Nanobody Edits Against a DUF1330 Domain Protein: Questions and Answers

The surface to be covered combines helix and strand. Its helical part runs through Glu17, Leu19, Ser20, Leu23, Tyr24 and Leu25, then on to Thr27 and Pro28. Beside it lie the strand residues Val11, Ser40 and Thr55. Leucines and Tyr24 make much of it greasy, while Glu17 adds a negative charge and the serines and threonines offer hydrogen bonds. The target is a DUF1330 domain-containing protein from Tritonibacter litoralis, and the binder is a nanobody of 121 residues, numbered here straight along its chain.

Every structure below is a computed model, and every effect on binding is a computer's estimate, not a laboratory measurement.

Target sequence: MPVTVMAVTSVNEENPEALSTYLYLTTPLIHQAGGRVVRSYTVKHSLEGGDQAQTVTLIEYPSQDVVDRLFNSSEYAAIRPIREQAFCNYQVSIVE

Starting nanobody: QVQLVESGGGLVQAGGSLRLSCAASGYTGGIRTMGWFRQAPGKEREGVAAMTSSSGTPLYADSVKGRFTISRDKGKNTVYLQMDSLKPEDTATYYCAALVERGALDVSLHWGQGTQVTVSS

Backbone model:
Amino acid sequence: MPVTVMAVTSVNEENPEALSTYLYLTTPLIHQAGGRVVRSYTVKHSLEGGDQAQTVTLIEYPSQDVVDRLFNSSEYAAIRPIREQAFCNYQVSIVE
Amino acid sequence: QVQLVESGGGLVQAGGSLRLSCAASGYTGGIRTMGWFRQAPGKEREGVAAMTSSSGTPLYADSVKGRFTISRDKGKNTVYLQMDSLKPEDTATYYCAALVERGALDVSLHWGQGTQVTVSS
Repeated sequence: MPVTVMAVTSVNEENPEALSTYLYLTTPLIHQAGGRVVRSYTVKHSLEGGDQAQTVTLIEYPSQDVVDRLFNSSEYAAIRPIREQAFCNYQVSIVE
Repeated sequence: QVQLVESGGGLVQAGGSLRLSCAASGYTGGIRTMGWFRQAPGKEREGVAAMTSSSGTPLYADSVKGRFTISRDKGKNTVYLQMDSLKPEDTATYYCAALVERGALDVSLHWGQGTQVTVSS
């Protein structure tokens, strides 16, 4: 049963190289798990709650099992330090 | 259509050198990152080297540091891999990889067809 993962992120504009490294390291892992980006949005401006530079990315995977294996993998764990440098805010969730 | 064209693979004796190249075309957005992966028979594909931008800091796998040098041509979106002091363990199919921007944090990953590198002892 397909599963959708939602990432809500705010990029750390002071470290753009970290973002590029993060994407380079994570994108092959997402592909190997069968994930694909189905939709991506960037906040143009906020209607309420103040302006926040955020991106919402929706990635569909074939099953819960592949998501669990990806996020629990040692390869992903090794990327977490660069992820922390790439984003000021990072939230990732399974959605329905 | 994004296309990645590799060249420069071949057979070489241990201790020798090869230079791989990969040229990107057909992209509509910017290329964020170009780099090289490799895959030996029966093993998983692994990262070798990457340039995160045309002037960014190179990233290398520990197994190739000091022996391999990646570079990128600013005007042509061509990436090169200079491989020196080659070892039999470097034998693999080498794949060019590119992340092409499509929107904010929306990147597409593209692979070349691969070029064989064989290092004999």

Each step edits the best design so far. An edit is kept only if the step improves on that design.

1. Ala50, in CDR2 of the binder, packs on the target's Tyr24. The edit is A50I, which puts a larger, branched greasy side chain in its place. Does the extra bulk help?
Result: The edit is predicted to be harmful, and Ala50 stays. The model gives no reliable placement for Ile50, so its contacts cannot be read. Perhaps the space beside Tyr24 is too tight for the larger side chain.

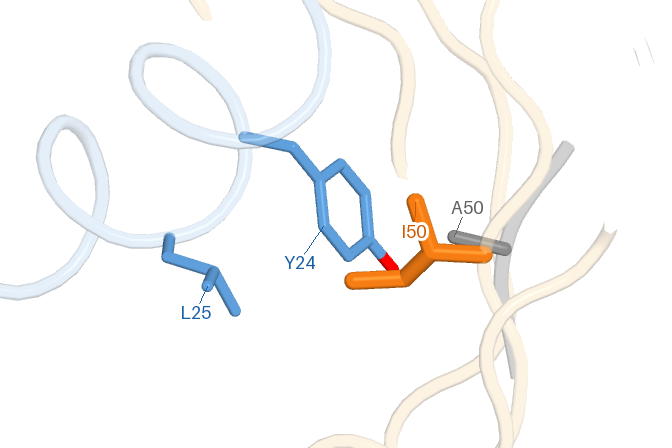
A50I, with the variant laid onto the earlier design's pose, near target residues Tyr24 and Leu25; the old side chain is gray, the new one orange and the target blue. The close-ups each come from a single predicted structure, whose polar contacts are dashed; a bond that most other predictions lack is treated as absent in the text.

2. Three edits come together: T52F in CDR2, and L99N and L109Y in CDR3. Thr52 packs on the target's Ser20 and Thr21, Leu99 on Leu23, Tyr24 and Thr27, and Leu109 on Thr27, Pro28 and His31. What happens when all three change?
Result: The set is predicted to diminish binding greatly, so none is kept. No new contact is modelled with confidence. Polar Asn99 would suit a greasy patch poorly, but the step cannot say how much each edit costs.

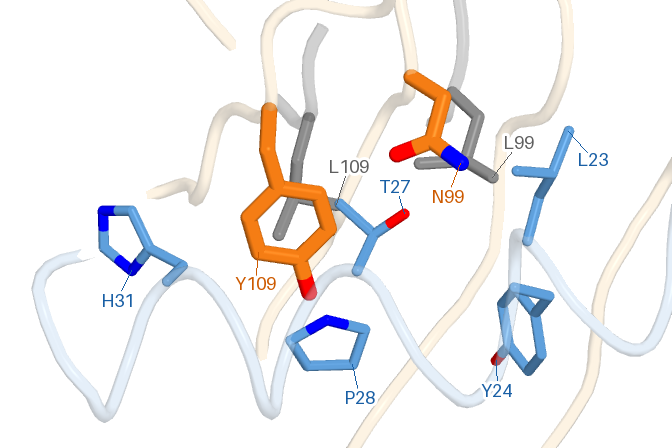
L109Y and L99N, with target residues Leu23, Tyr24, Thr27, Pro28 and His31.

3. L99N returns, now with L105V and L109D. The old Leu99 and Leu109 make the contacts just described, while Leu105 in CDR3 packs on the target's Val11, Leu19 and Thr55. Can these three leucines be replaced together?
Result: A large loss of binding is predicted, and all three leucines remain. The new side chains have no dependable pose. Asn99 and the charged Asp109 probably fit poorly against greasy neighbors, though their shares of the harm are not separated.

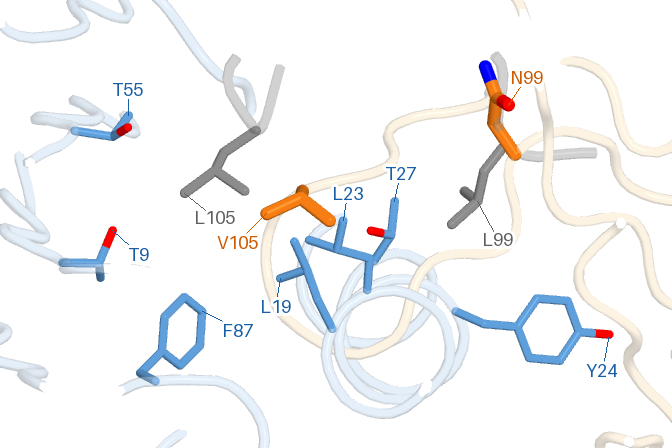
L105V and L99N, with the variant laid onto the earlier design's pose, near target residues Thr9, Leu19, Leu23, Tyr24, Thr27, Thr55 and Phe87.

4. Two CDR2 edits are paired, A50V and T57R. Ala50 packs on the target's Tyr24, and Thr57 hydrogen-bonds to Glu17 through both its backbone and its side chain. Might a positive arginine do better beside a negative glutamate?
Result: The pair is predicted to be strongly harmful and is dropped. Where the new side chains settle is unclear. The charges are opposite, so charge alone does not explain the loss; added bulk at one or both positions may.

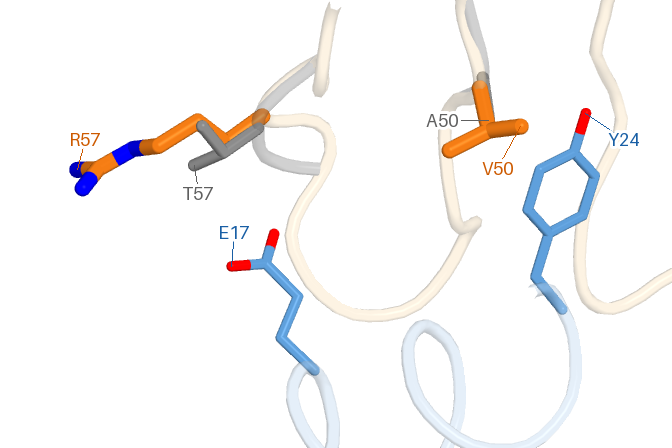
A50V and T57R, with the variant laid onto the earlier design's pose, near target residues Glu17 and Tyr24.

5. T57A removes the side chain that hydrogen-bonds to the target's Glu17, and D106Y, in CDR3, swaps a charged residue that packs on Val37 for an aromatic one. Does the pair cost anything?
Result: Together the edits are predicted to be harmless, but with no gain they are not carried forward. Ala57 has no lasting contact with the target, Tyr106 still packs on Val37, and the binder's Thr52 loses its packing on Thr21. The Glu17 hydrogen bonds may matter little here, unless Tyr106 makes up for them.

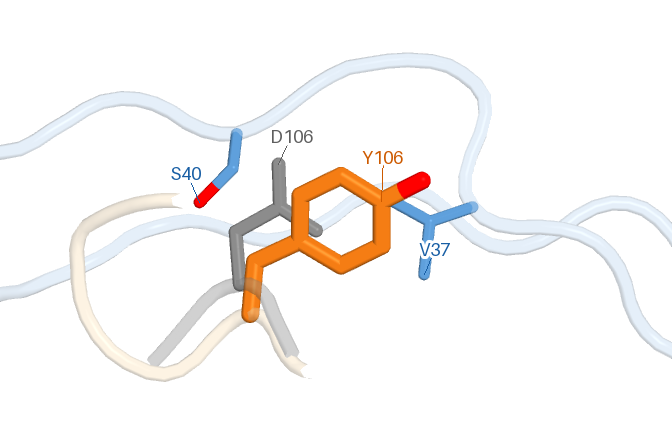
D106Y, with target residues Val37 and Ser40.

6. G56L adds a greasy side chain in CDR2, where Gly56 only brushes the target's Glu17. L109I reshapes the CDR3 leucine that packs on Thr27, Pro28 and His31. Is the interface tolerant of both?
Result: It seems not, for the pair is predicted to be greatly harmful and is rejected. The model cannot settle the new contacts. Leu56 would place a greasy group near a charged one, while Ile109 keeps the greasy character but changes the shape; either could be at fault.

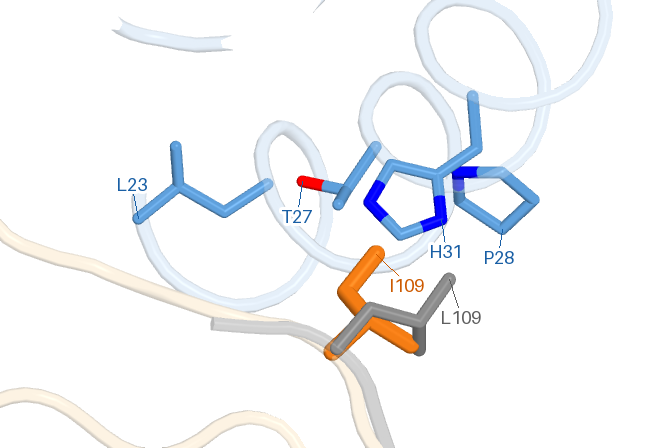
L109I, with the variant laid onto the earlier design's pose, near target residues Leu23, Thr27, Pro28 and His31.

7. L109Q now stands alone. It replaces the same leucine, still packed on the target's Thr27, Pro28 and His31, with a polar side chain of similar length. How much does greasiness matter at this position?
Result: The single edit is predicted to diminish binding, and Leu109 stays. Gln109 has no trustworthy pose. A polar group is likely a poor partner for this patch, especially for Pro28.

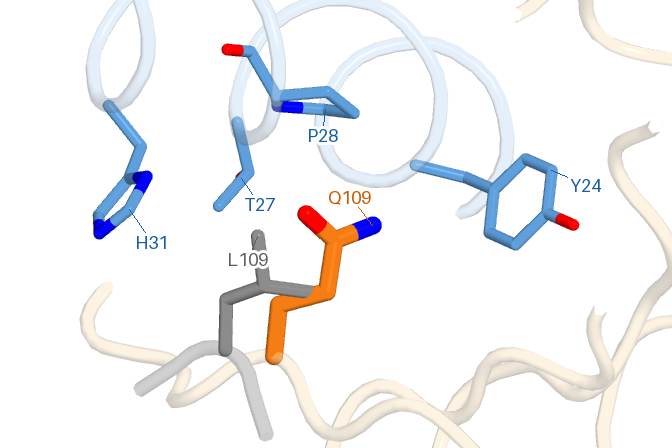
L109Q, with target residues Tyr24, Thr27, Pro28 and His31.

8. T33V in CDR1 joins T52P and T57S in CDR2. Thr33 packs on the target's Tyr24, Thr52 on Ser20 and Thr21, and Thr57 hydrogen-bonds to Glu17. What is the combined effect of three small changes?
Result: The trio is predicted to be neutral, so the best design so far is unchanged. Val33 packs on Ser20 and Tyr24, Pro52 shifts to Glu17, and Ser57 hardly meets Glu17. Elsewhere in the binder, Val107 gains Leu23, Arg32 loses its packing on Ser20 and Leu23, and Leu99 loses Thr27. Gains and losses may roughly cancel.

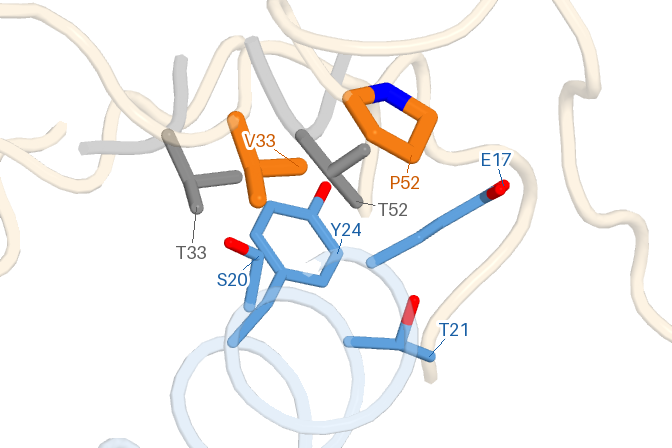
T52P and T33V, with target residues Glu17, Ser20, Thr21 and Tyr24.

9. Three CDR3 leucines change at once: L99Y, L105S and L109I. They pack, in turn, on the target's Leu23, Tyr24 and Thr27; on Val11, Leu19 and Thr55; and on Thr27, Pro28 and His31. Can an aromatic, a small polar and a branched residue take over?
Result: Binding is predicted to fall sharply, and the leucines are retained. None of the replacements is placed with confidence. Ser105 would give up much greasy surface near Val11 and Leu19, a likely but unproven part of the loss.

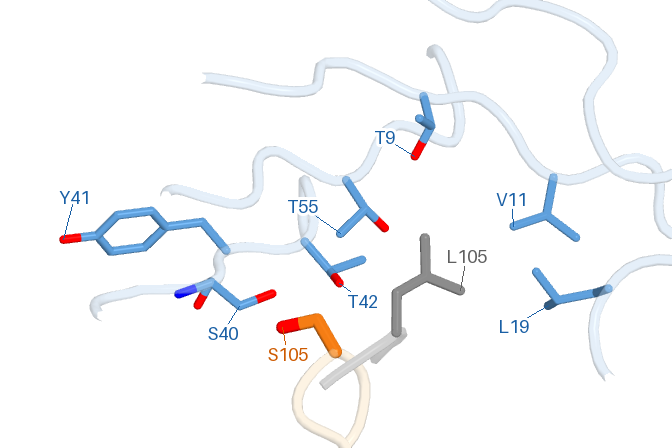
L105S, with the variant laid onto the earlier design's pose, near target residues Thr9, Val11, Leu19, Ser40, Tyr41, Thr42 and Thr55.

10. L59V trims a greasy side chain in CDR2 that packs on the target's Leu25. Is the shorter version good enough?
Result: The edit is predicted to be harmless, but it is not adopted. Val59 packs on Thr21 instead, and the binder's Trp111 gains Pro28, while Thr52 loses Thr21 and Thr57 loses its backbone hydrogen bond to Glu17. Staying greasy may be enough here.

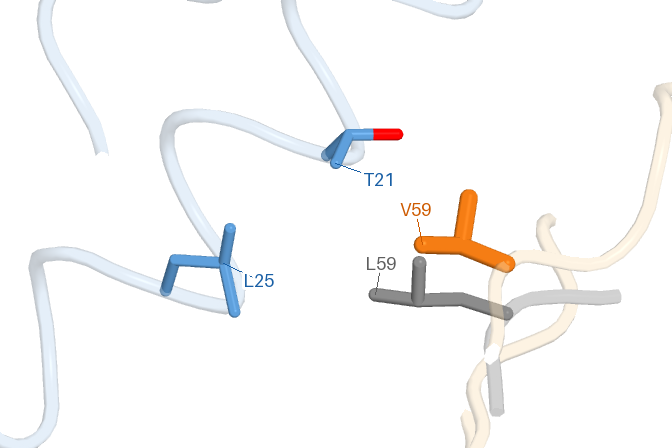
L59V, with target residues Thr21 and Leu25.

11. G30S in CDR1 is tried with A104L and V107F in CDR3. Gly30 has no steady contact, Ala104 makes a backbone hydrogen bond to the target's Ser40, and Val107 only grazes Leu23 and Thr27. What do the larger side chains bring?
Result: The set is predicted to boost binding, and all three edits are carried forward. Phe107 packs on Leu19 and Leu23, whereas neither Ser30 nor Leu104 holds a steady contact. The binder's Thr33 gains a hydrogen bond to Ser20, Thr52 moves its packing from Ser20 to Glu17, and Ala97 reaches Tyr24; Arg32 loses its hydrogen bond to Ser20 and its packing on Leu23. The aromatic, greasy Phe107 is a plausible source of the gain, but the edits are not tested apart.

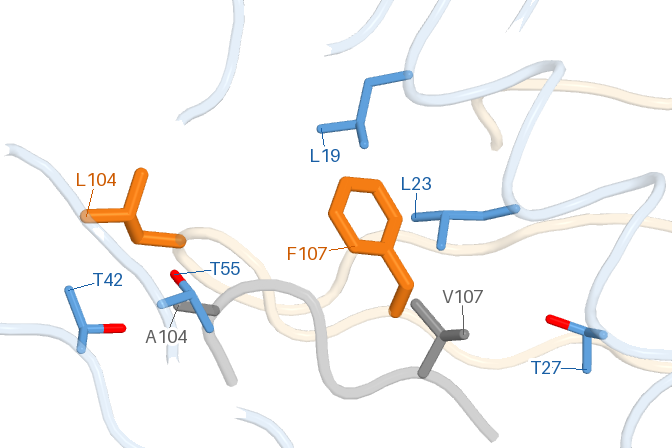
V107F and A104L, with target residues Leu19, Leu23, Thr27, Thr42 and Thr55.

12. T52N is a single CDR2 edit. In the best design so far, Thr52 packs on the target's Glu17 and hydrogen-bonds to it. Does a longer polar side chain serve better?
Result: It is predicted to be helpful, and Asn52 is kept. Asn52 still packs on Glu17 and now hydrogen-bonds to Ser20 and Thr21. The binder's Ser55 also gains a hydrogen bond to Glu17, and Leu99 packs on Tyr24. An uncharged polar side chain probably suits these polar neighbors.

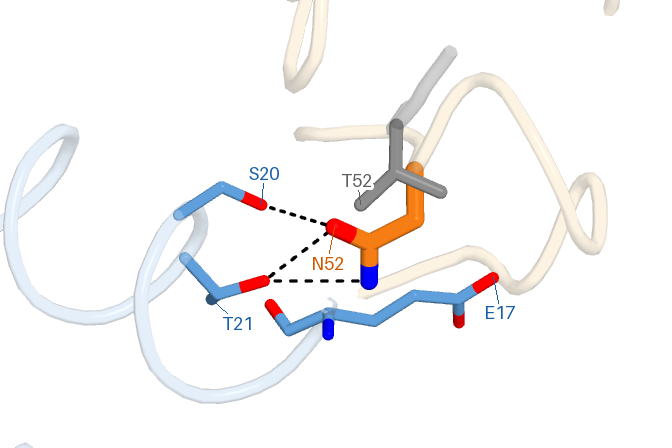
T52N, with target residues Glu17, Ser20 and Thr21.

13. N52R and F107M revisit two recent arrivals. Asn52 packs on the target's Glu17 and hydrogen-bonds to Ser20 and Thr21; Phe107 packs on Leu19 and Leu23. Would a positive charge and a flexible greasy chain improve on them?
Result: The pair is predicted to be severely harmful, so Asn52 and Phe107 stay. The new contacts remain uncertain. Arg52 has a charge opposite to that of Glu17 and Met107 is still greasy, so simple chemistry does not explain the size of the loss.

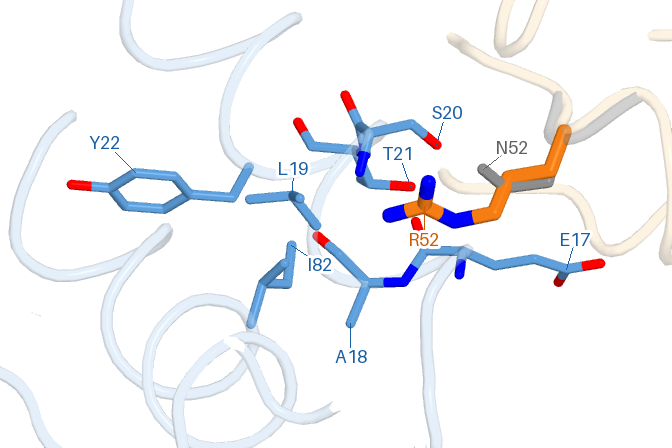
N52R, with the variant laid onto the earlier design's pose, near target residues Glu17, Ala18, Leu19, Ser20, Thr21, Tyr22 and Ile82.

14. M34R in CDR1 is paired with E101M in CDR3. Met34 lies at the edge of the target's Tyr24, and Glu101 has no steady contact. What follows when one position gains a charge and the other loses one?
Result: The pair is predicted to boost binding, and both edits are carried forward. Met101 packs on Leu19, Ser20 and Leu23, while Arg34 still only skims Tyr24. In the binder, Thr33 now packs on Ser20, Leu59 on Ile82 and Leu104 on Val11; Asn52 loses its hydrogen bond to Ser20, and Phe107 its packing on Leu19. Greasy Met101 probably suits the two leucines, though this step does not isolate it.

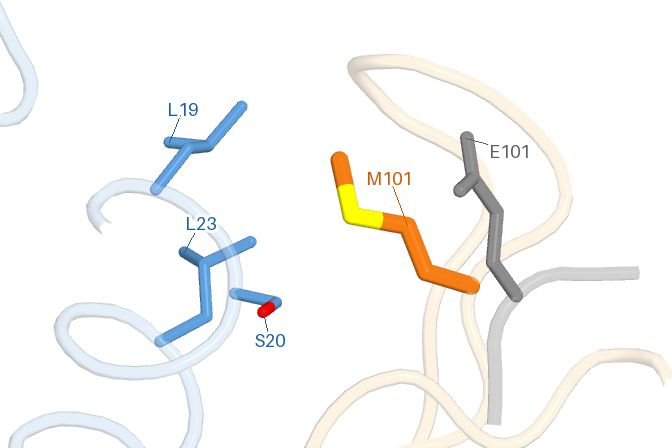
E101M, with target residues Leu19, Ser20 and Leu23.

15. Three edits arrive together: G35S in CDR1, L59Y in CDR2 and L105F in CDR3. Gly35 makes a backbone hydrogen bond to the target's Tyr24, Leu59 packs on Ile82, and Leu105 packs on Ser40, Tyr41 and Thr55. Is there room for more bulk?
Result: The trio is predicted to weaken binding greatly and is discarded. The model leaves the new side chains without a firm position. All three are larger than the originals, so crowding is possible, but no single edit can be blamed.

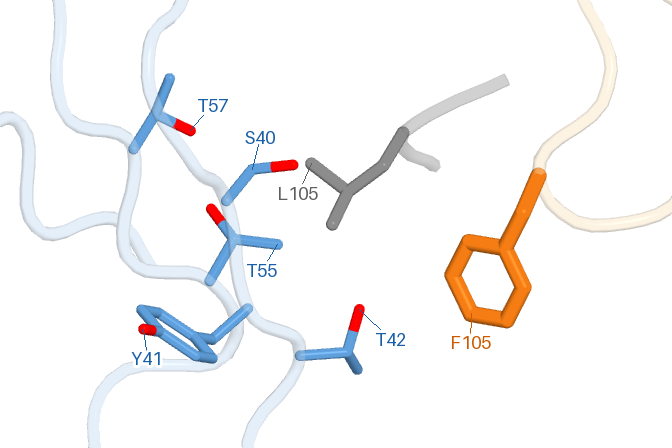
L105F, with the variant laid onto the earlier design's pose, near target residues Ser40, Tyr41, Thr42, Thr55 and Thr57.

16. R34Y in CDR1 is joined by L109R in CDR3. Arg34 has only slight contact with the target's Tyr24, while Leu109 packs on Tyr24, Thr27 and Pro28. Can position 109 take a positive charge?
Result: Together the edits are predicted to be very harmful, and neither is kept. Their contacts cannot be judged from the model. A charged Arg109 is likely a poor match for this largely greasy patch, although Tyr34 may share the blame.

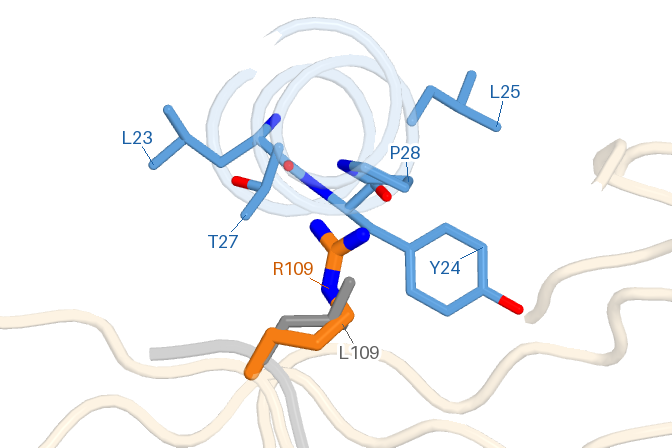
L109R, with the variant laid onto the earlier design's pose, near target residues Leu23, Tyr24, Leu25, Thr27 and Pro28.

17. M101E is a single edit that restores the original glutamate while leaving Arg34 in place. Met101 packs on the target's Leu19, Ser20 and Leu23. Does the design depend on it?
Result: The reversal is predicted to diminish binding greatly, so Met101 remains. Glu101 has no clear placement. A negative charge probably sits badly beside two leucines, and the result supports a real role for Met101 in the gain of step 14.

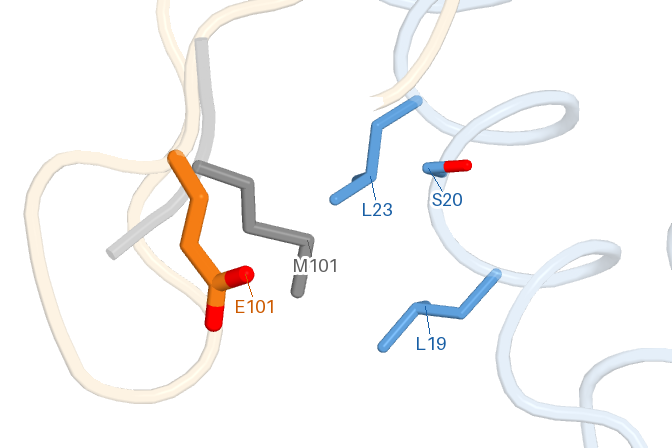
M101E, with the variant laid onto the earlier design's pose, near target residues Leu19, Ser20 and Leu23.

18. T33W in CDR1 is combined with N52H and S55T in CDR2. Thr33 packs on the target's Ser20 and Tyr24 and hydrogen-bonds to Ser20; Asn52 packs on Glu17, and Ser55 hydrogen-bonds to Glu17. Do larger side chains strengthen this polar corner?
Result: The combination is predicted to be harmful by a wide margin, and the old residues stay. No new contact can be assigned. The large Trp33 may not fit where threonine does, but the three edits are not separated.

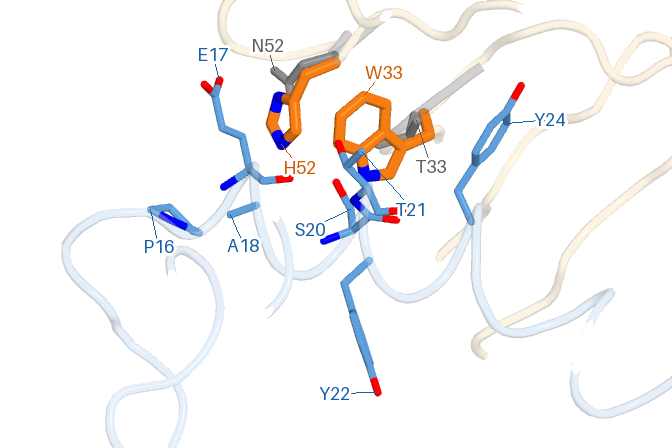
T33W and N52H, with the variant laid onto the earlier design's pose, near target residues Pro16, Glu17, Ala18, Ser20, Thr21, Tyr22 and Tyr24.

19. P58T changes a CDR2 residue that has no steady contact with the target. Does it matter?
Result: The edit is predicted to make no real difference, and Pro58 is retained. Thr58 has no steady contact either, which fits the flat outcome.

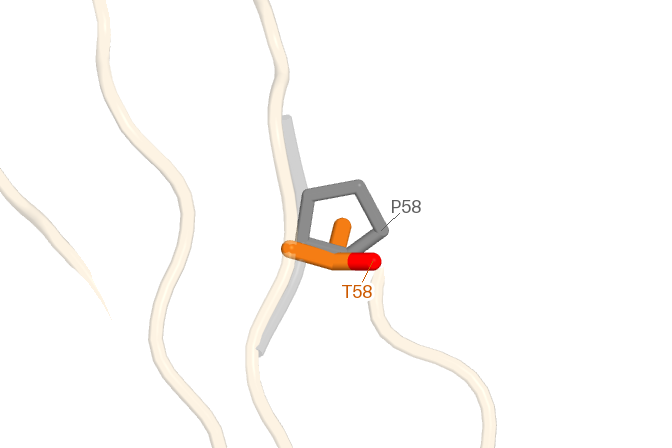
P58T, with no target residue close enough to be drawn.

The best design overall is the one reached at step 14, carrying G30S, M34R, T52N, E101M, A104L and V107F. It is predicted to bind far better than the starting nanobody, and its modelled interface is confident.

Final nanobody: QVQLVESGGGLVQAGGSLRLSCAASGYTGSIRTRGWFRQAPGKEREGVAAMNSSSGTPLYADSVKGRFTISRDKGKNTVYLQMDSLKPEDTATYYCAALVMRGLLDFSLHWGQGTQVTVSS

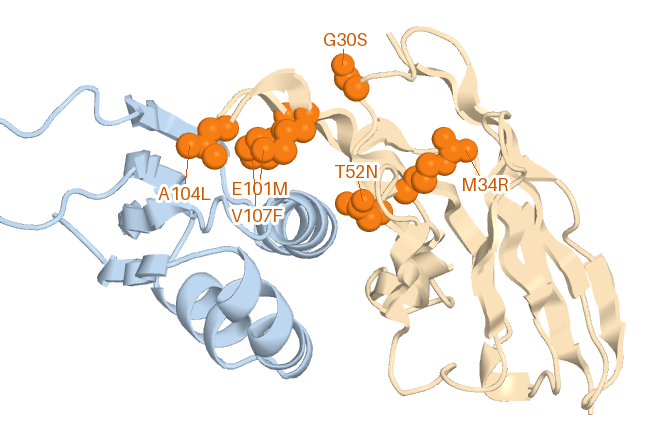
The whole final complex, with the target pale blue, the binder pale orange and the side chains that differ from the start shown as orange spheres.

What this target wants from a binder

The predictions favor a greasy CDR3 against the target's helical leucines, Tyr24 and Pro28. Position 101 offers the clearest lesson: methionine suits Leu19 and Leu23, and going back to glutamate is costly. Position 109 favors leucine over Thr27 and Pro28. Glutamine alone is harmful there, and tyrosine, aspartate, isoleucine and arginine all appear in losing sets. Leucine is also the safe choice at 99 and 105, although their replacements were only tried in groups. Phe107 and Leu104 belong to a helpful set, without proof of what each adds.

Near Glu17, Ser20 and Thr21, the predictions favor modest polar side chains. Asn52 helps on its own, Thr33 and Ser55 hydrogen-bond to the target in the final model, and larger replacements at these three positions occur only in losing sets. Beside Tyr24, position 50 should stay small, since isoleucine alone is harmful.

Some positions are forgiving. Valine is tolerated at 59 and threonine at 58, while alanine or serine at 57 is tolerated in combination. What to avoid is charge or polarity against the greasy patch, and added bulk where a small residue already fits.